# Recognizing a helical face on a DUF5753 domain

A helix that mixes greasy and charged side chains poses a double problem: a partner must cover the hydrocarbon while leaving the charges paired or wet. The target, a DUF5753 domain-containing protein from Streptosporangiaceae, offers such a face, with methionine, isoleucine and leucine set among glutamate and arginine.

Target sequence: MAVLHPRRVAWEGARIFVVAAKSDAYPWLSENVGHYLGIMYQLQLSETRLRLQAETGAAAAETAYEEVGAWRARLDDLLDTHPGTASILTQLITETTARLP

Starting minibinder, 76 residues: QELSADEQKEAVKELINKYMKKFKKENKGSSNDDEEKKIKRYLKRRIKTMKKLEKKVIKKEKKEKKKKKKKKKKKN

Co-folded model of the target and the binder:
Amino acid sequence: MAVLHPRRVAWEGARIFVVAAKSDAYPWLSENVGHYLGIMYQLQLSETRLRLQAETGAAAAETAYEEVGAWRARLDDLLDTHPGTASILTQLITETTARLP
Amino acid sequence: QELSADEQKEAVKELINKYMKKFKKENKGSSNDDEEKKIKRYLKRRIKTMKKLEKKVIKKEKKEKKKKKKKKKKKN
Repeated sequence: MAVLHPRRVAWEGARIFVVAAKSDAYPWLSENVGHYLGIMYQLQLSETRLRLQAETGAAAAETAYEEVGAWRARLDDLLDTHPGTASILTQLITETTARLP
Repeated sequence: QELSADEQKEAVKELINKYMKKFKKENKGSSNDDEEKKIKRYLKRRIKTMKKLEKKVIKKEKKEKKKKKKKKKKKN
């Protein structure tokens, strides 16, 4: 059984945040990101959503890829400085995934 | 349920206000003006970028509403 690493949590979190940003799960995720991670992260998630909404087709896919990279960096930094956040982030990933189609 | 562009605009505005209120409260009496300047400059850039994005999204929503209206009239 592989041990779950903070970088894997950051990668999964980044992917899920970007997928959820344009989904019906967004309002729930936004509130919980703000509550558990902080207002700046909540604001950044709002910008991610706007960036994805502003594009269509291939441009939206490229924007999604870029946003995953940005969120991986943010979440890597968060987990490096506050390792105890890994459990909260894992829970957010689980709950968000359950709210996706 | 997707948030409309107008609902999202108001939500972003509220978040910015909340953050600035919290920042000012936590830095009351601070002599470190450089940190405040950095945060204000960063937020100013983000607001400008998000306003540009909001306009683009609103244009797309208006275009989609016009399409739906024309489609409804054809059916009637």

Two binder helices lie against this face. Helix 1 covers the target's Ile39, Met40 and Leu43, while helix 2 runs from Met40 past Glu47 and Leu50 to the loop at Glu55 and Thr56. Every structure and every verdict on binding here comes from computation, not experiment. Each round applies one or two edits to the binder and compares the result with the current lead, the best design up to that point.

## The margins of the interface

Round 1 makes the edit K22Q in helix 1, where Lys22 only grazes the target's Ile39. The predicted effect is positive, and Gln22 is carried forward. Its touch on Ile39 is just as light, so the contacts do not explain the gain. Removing a charge from a lysine-rich helix may help.

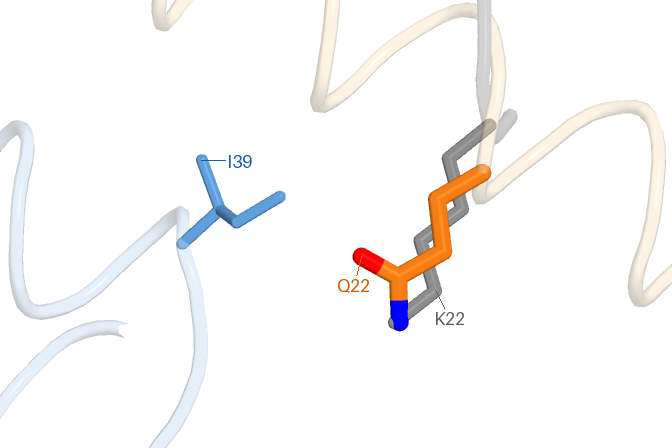
K22Q beside the target's Ile39, with the old side chain gray, the new one orange and target residues blue. Dashes in these pictures mark polar contacts in a single prediction; the description keeps to bonds found in a majority of the models.

Round 2 combines D6E and T49I. Asp6 has no steady partner, and Thr49 brushes the target's Glu47. Together they have a positive predicted effect, and both join the current lead. Glu6 and Ile49 engage the target no more than their predecessors, and the binder's Arg46 stops packing on Glu47 while keeping its salt bridge. Both newcomers generally suit helices better, a possible indirect benefit.

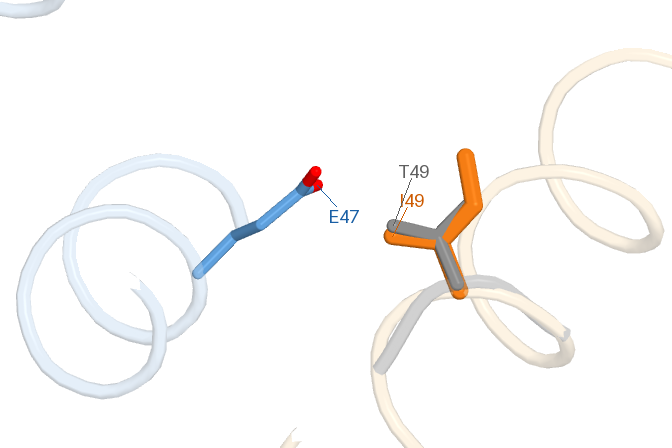
T49I beside the target's Glu47.

Round 3 tries F23Y and R46K. Phe23 makes no lasting contact, whereas Arg46 forms the salt bridge to the target's Glu47. The predicted effect is negative, and neither edit stays. Tyr23 finds no partner, and Lys46 keeps the bridge and packs on Glu47, but the binder's Gln8 loses contact with the target's Leu50. Arginine's broader charged group may pair better, though either edit could be responsible.

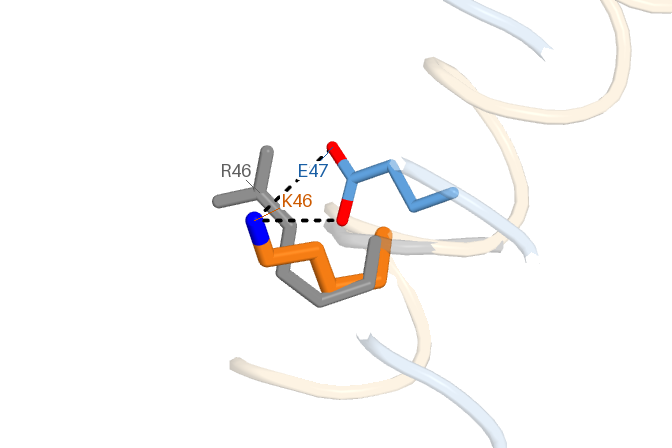
R46K and the target's Glu47.

## Around the target's Glu47 and Leu50

Round 4 brings Y19F and M50R. Tyr19 rests on the target's Ile39 and Met40, and Met50 on its Glu47 and Leu50. This pair is set aside, with a strongly negative predicted effect. Phe19 keeps both partners, but Arg50 keeps only Leu50, which the binder's Gln8 again leaves. A charge may be costly in this packed position even with a glutamate nearby, although the missing tyrosine hydroxyl could also matter.

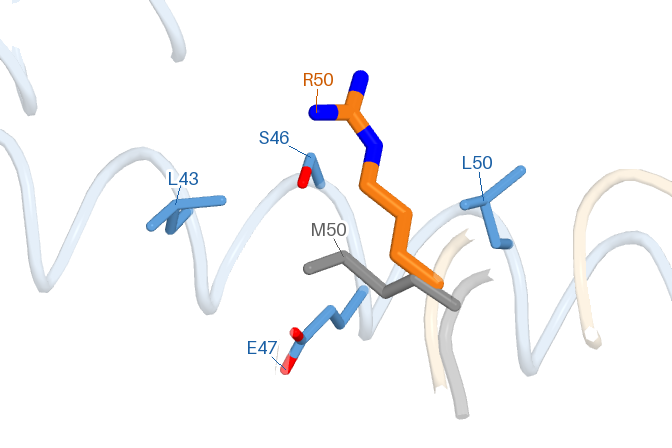
M50R among the target's Leu43, Ser46, Glu47 and Leu50.

In round 5 the edits are K18V and I49R. Lys18 packs on the target's Ile39, and Ile49 skims its Glu47. The predicted effect is sharply negative, so both are dropped. No reliable pose emerges, leaving no contacts to interpret. Valine may be too short to replace lysine, or the arginine may be repelled by the target's Arg51.

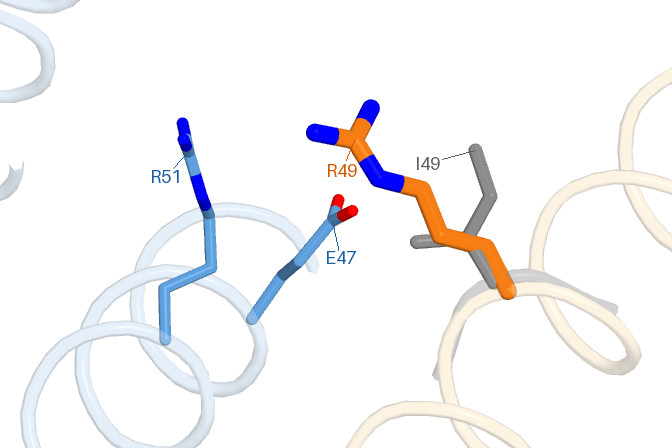
I49R near the target's Glu47 and Arg51.

Round 6 tests E54G, at a glutamate that packs on the target's Leu50. The predicted effect is negative by a wide margin, and Glu54 stays. Gly54 scarcely reaches Leu50, and farther off the binder's Tyr42 loses its hydrogen bond to the target's Gln44. Glycine removes a side chain and tends to loosen a helix, so helix 2 may be held less firmly.

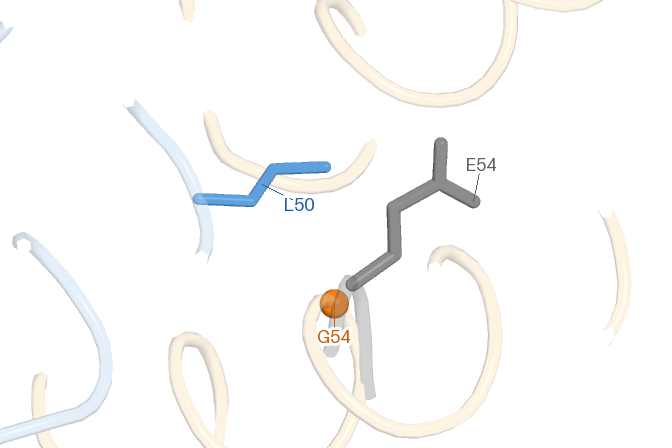
E54G beside the target's Leu50.

Round 7 pairs I47F with M50I. Ile47 has no steady target contact, while Met50 lies on the target's Glu47 and Leu50. Here the predicted effect is positive, and both edits enter the current lead. Phe47 still has no partner, and Ile50 keeps methionine's. The binder's Lys60 gains packing on the target's Ala54, though its Arg46 now sits near the like charge of the target's Arg51. A stiffer side chain at 50 or better internal packing at 47 could explain the gain. The Tyr42 hydrogen bond and Glu54 packing both disappear, which suggests that round 6 suffered more from glycine itself than from losing those contacts.

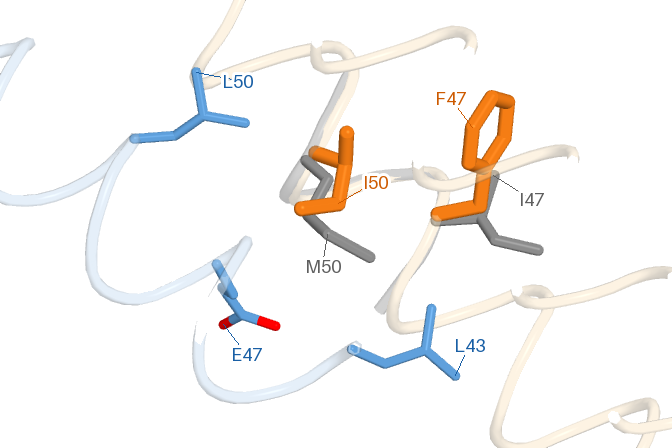
M50I and I47F with the target's Leu43, Glu47 and Leu50.

## Helix 1 and the far end of helix 2

Round 8 introduces Q8I and L15R. Gln8 hydrogen-bonds to the target's Arg49 and Gln53 and packs on its Leu50, while Leu15 nestles against its Ile39, Gln42 and Leu43. A large negative predicted effect rules the pair out. Neither new residue holds a contact, and helix 1 appears to shift, losing the salt bridge from the binder's Glu2 to Arg49. Each swap seems mismatched, with hydrocarbon facing polar groups and a charge facing a greasy patch.

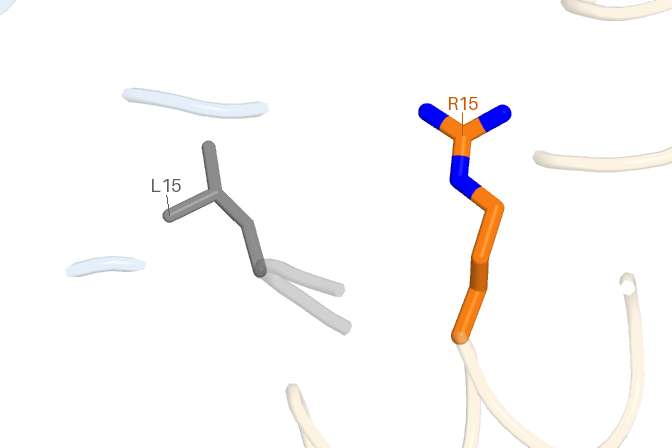
L15R, with the earlier binder superimposed on the new pose and no target residue near enough to draw.

Round 9 enlarges two side chains with Y19W and K60R. Tyr19 covers the target's Ile39 and Met40. Lys60 hydrogen-bonds to the backbone of the target's Gln53 and Glu55 and packs on Ala54, Glu55 and Thr56. The predicted effect is strongly negative, and both are discarded. Trp19 loses Met40, Arg60 loses the bond to Glu55, and the binder's Leu15 comes off the target's Leu43. Either group may fit poorly, the indole through bulk or the arginine through its different hydrogen-bonding geometry.

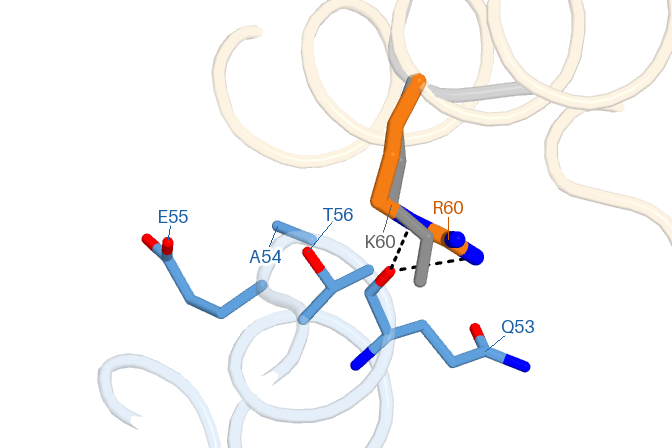
K60R with the target's Gln53, Ala54, Glu55 and Thr56.

Round 10 applies K18H to the lysine lying on the target's Ile39. Its predicted effect is heavily negative, so Lys18 remains. His18 makes no steady contact, and despite new contacts elsewhere, the binder's Glu2 and Gln8 lose interactions. Lysine's long carbon chain probably covers Ile39 while its charge stays in water, something a short ring would struggle to copy.

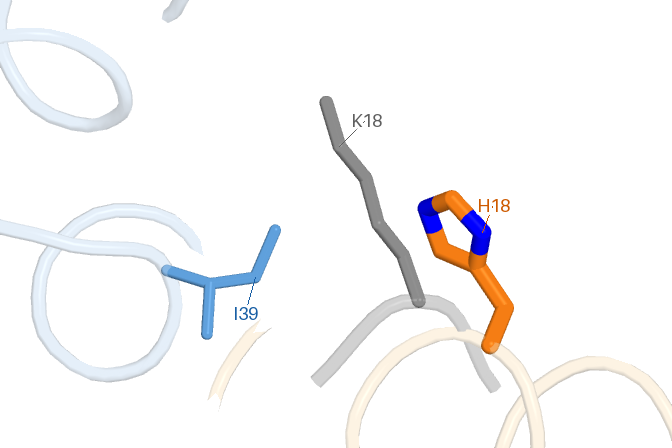
K18H beside the target's Ile39.

Round 11 turns to L53E, where the binder's Leu53 packs on the target's Leu50 and Arg51. The predicted effect is severely negative, and the leucine is kept. The variant has no dependable pose. Although Arg51 might seem to invite a salt bridge, this spot probably calls for hydrocarbon, and a carboxylate would also lie near the target's Glu47.

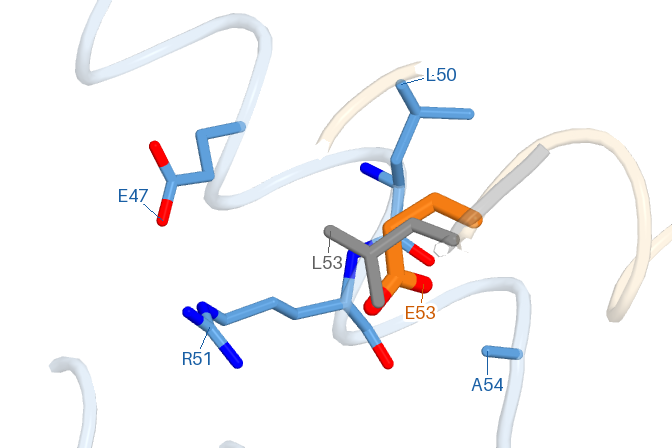
L53E, superimposed on the earlier design's pose, with the target's Glu47, Leu50, Arg51 and Ala54.

Round 12 combines L15S and Y42F. Leu15 contacts the target's Ile39, Gln42 and Leu43, and Tyr42 its Met40. With a strongly negative predicted effect, neither is adopted. Phe42 keeps Met40 and adds the target's Gln44, whereas Ser15 touches nothing steadily and the binder's Glu2 and Gln8 lose contacts. The lost leucine bulk is the likelier cause, though it is not tested separately.

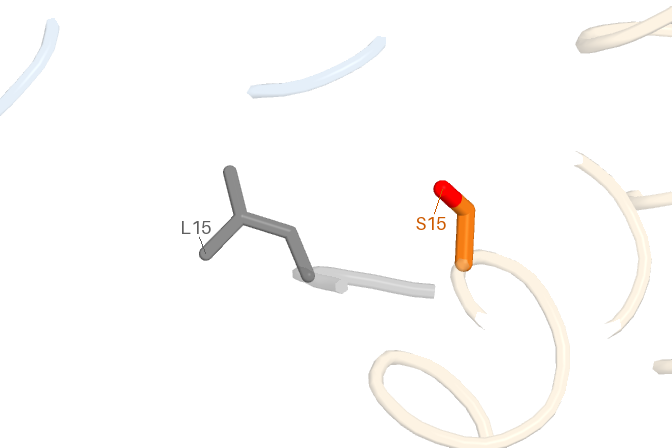
L15S, with the earlier binder superimposed on the new pose and no target residue within drawing range.

Round 13 makes Y19F and L53I. Tyr19 sits on the target's Ile39 and Met40, and Leu53 on its Leu50 and Arg51. The predicted effect is steeply negative, and the current lead stands. No trustworthy pose is found. Isoleucine branches closer to the backbone and may not fit leucine's space, but Y19F also features in round 4, so the blame cannot be assigned.

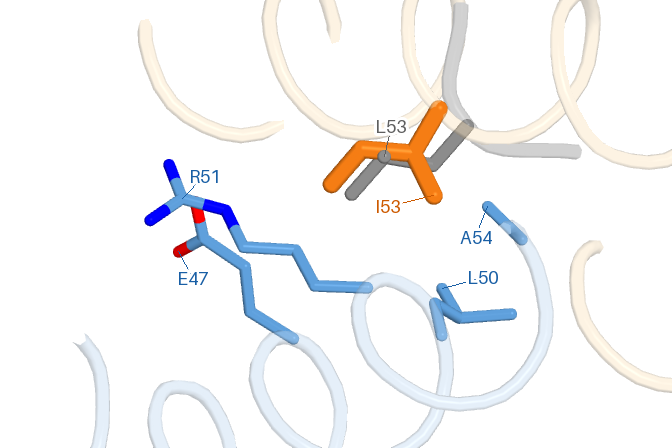
L53I among the target's Glu47, Leu50, Arg51 and Ala54.

## Polar contacts and their nonpolar neighbors

Round 14 tests E2N in the binder's opening loop, where Glu2 forms a salt bridge with the target's Arg49. The predicted effect is neutral, and Glu2 is retained. Asn2 hydrogen-bonds to the same arginine, suggesting that a polar partner serves about as well as a full charge here.

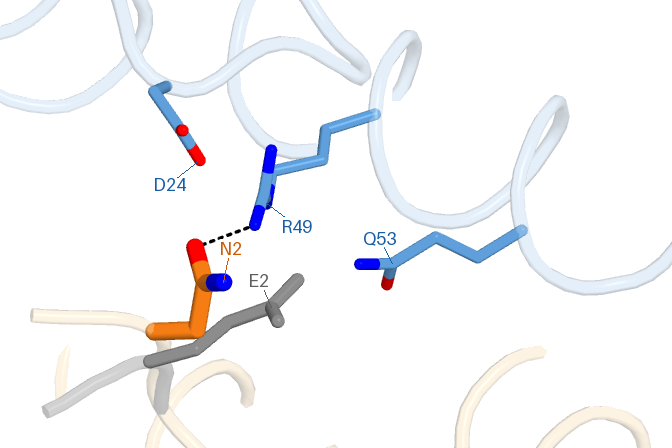
E2N with the target's Asp24, Arg49 and Gln53.

Round 15 applies Y42E to the tyrosine packed on the target's Met40. The predicted effect proves strongly negative, so Tyr42 stays. Glu42 still reaches Met40, and the binder's Arg46 is no longer close to the target's Arg51, so the contacts alone do not explain the loss. A carboxylate is probably a poor substitute for an aromatic face against methionine.

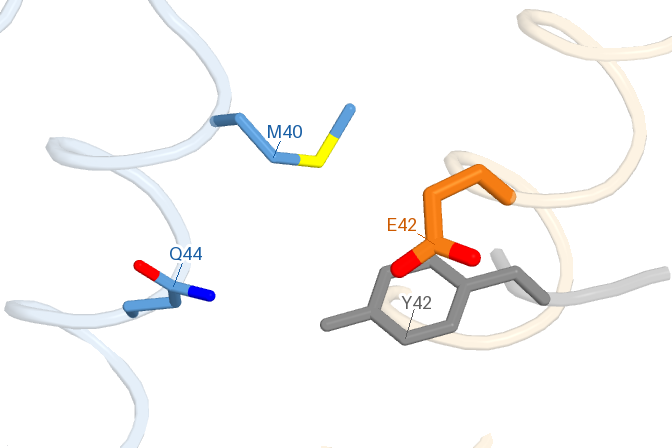
Y42E with the target's Met40 and Gln44.

Round 16 makes Q8K, at the glutamine that bonds to the target's Arg49 and Gln53 and packs on its Leu50. A large negative predicted effect keeps Gln8 in place. Lys8 has no steady partner, the binder's Glu2 loses its salt bridge, and its Leu15 leaves the target's Ile39 and Gln42. Glutamine both donates and accepts hydrogen bonds. Lysine only donates and may repel Arg49, while the isoleucine of round 8 can do neither kind of bonding.

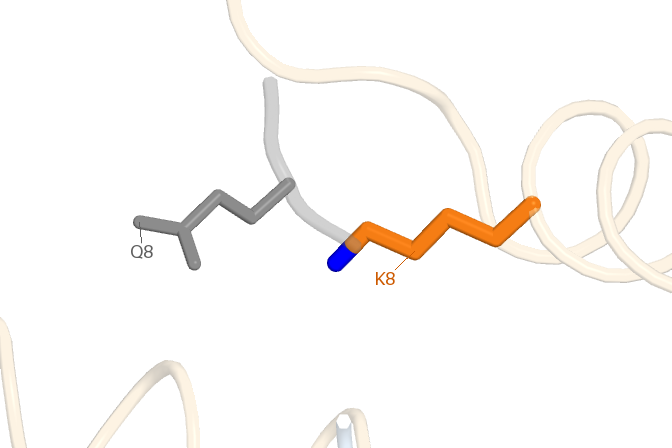
Q8K, with the earlier binder superimposed on the new pose and no target residue close enough to show.

Round 17 joins L15G and K18I. Both original residues pack on the target's Ile39, and Leu15 also meets its Gln42 and Leu43. The predicted effect is again strongly negative, and both edits are dropped. Neither replacement holds a contact, and the binder's Glu2 and Gln8 lose interactions while helix 2 picks up the target's Leu43. The binder seems to resettle once helix 1 no longer covers its patch.

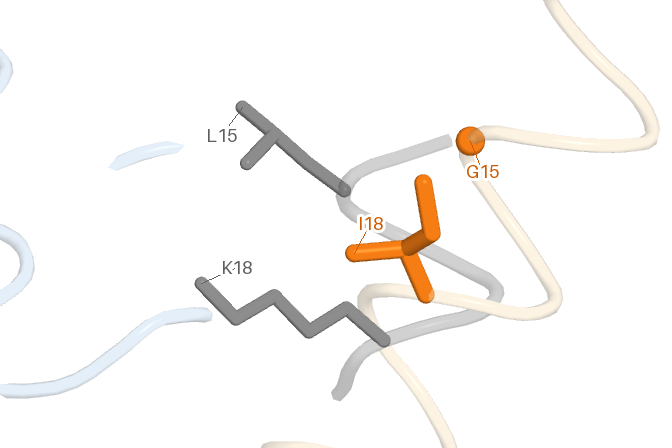
L15G and K18I, with the earlier binder superimposed on the new pose and no target residue near enough to draw.

Round 18 tries R46K and I50M. Arg46 bridges to the target's Glu47 near its Arg51, and Ile50 packs on its Glu47 and Leu50. The predicted effect is negative and large, so neither is kept. The new residues preserve these contacts and Lys46 adds packing on Glu47, but the binder's Lys60 stops packing on the target's Ala54. So small a change explains little. The result agrees with rounds 3 and 7 in favoring Arg46 and Ile50, without isolating either.

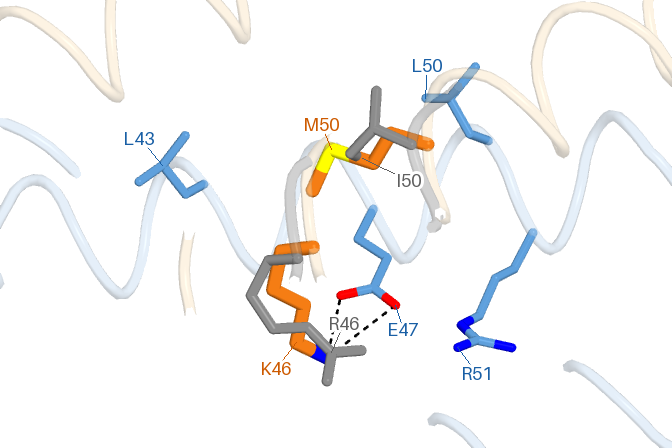
I50M and R46K with the target's Leu43, Glu47, Leu50 and Arg51.

## The interface as a whole

The best design is the one from round 7, carrying D6E, K22Q, I47F, T49I and M50I. It has a confidently modelled interface and a large positive predicted effect relative to the start.

Final sequence: QELSAEEQKEAVKELINKYMKQFKKENKGSSNDDEEKKIKRYLKRRFKIIKKLEKKVIKKEKKEKKKKKKKKKKKN

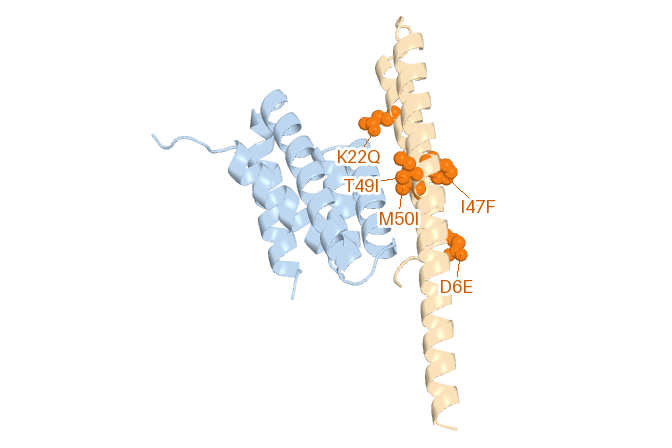
The final complex, with the target pale blue, the binder pale orange and side chains that differ from the start as orange spheres.

Over the target's Ile39, Met40 and Leu43, the predictions favor broad nonpolar cover from the binder's Leu15, Tyr19, Tyr42 and the long chain of Lys18, supported by its Val12, Ile16 and Leu43. Over the target's Leu50 they favor the binder's aliphatic Ile50 and Leu53. The evidence for positions 15, 19, 46, 50 and 60 comes only from paired edits.

Among polar contacts, they favor a neutral amide at binder position 8 for the target's Arg49 and Gln53, arginine at 46 for its Glu47, and lysine at 60 for the backbone where its helix ends. Position 2 accepts an acid or an amide.

The predictions disfavor glycine in the contacting helices, acids at binder positions 42 and 53, a positive charge at 8, and shorter side chains at 15 and 18. They favor keeping the established contacts intact and refining the margins, where the binder's Gln22, Phe47 and Ile49 sit.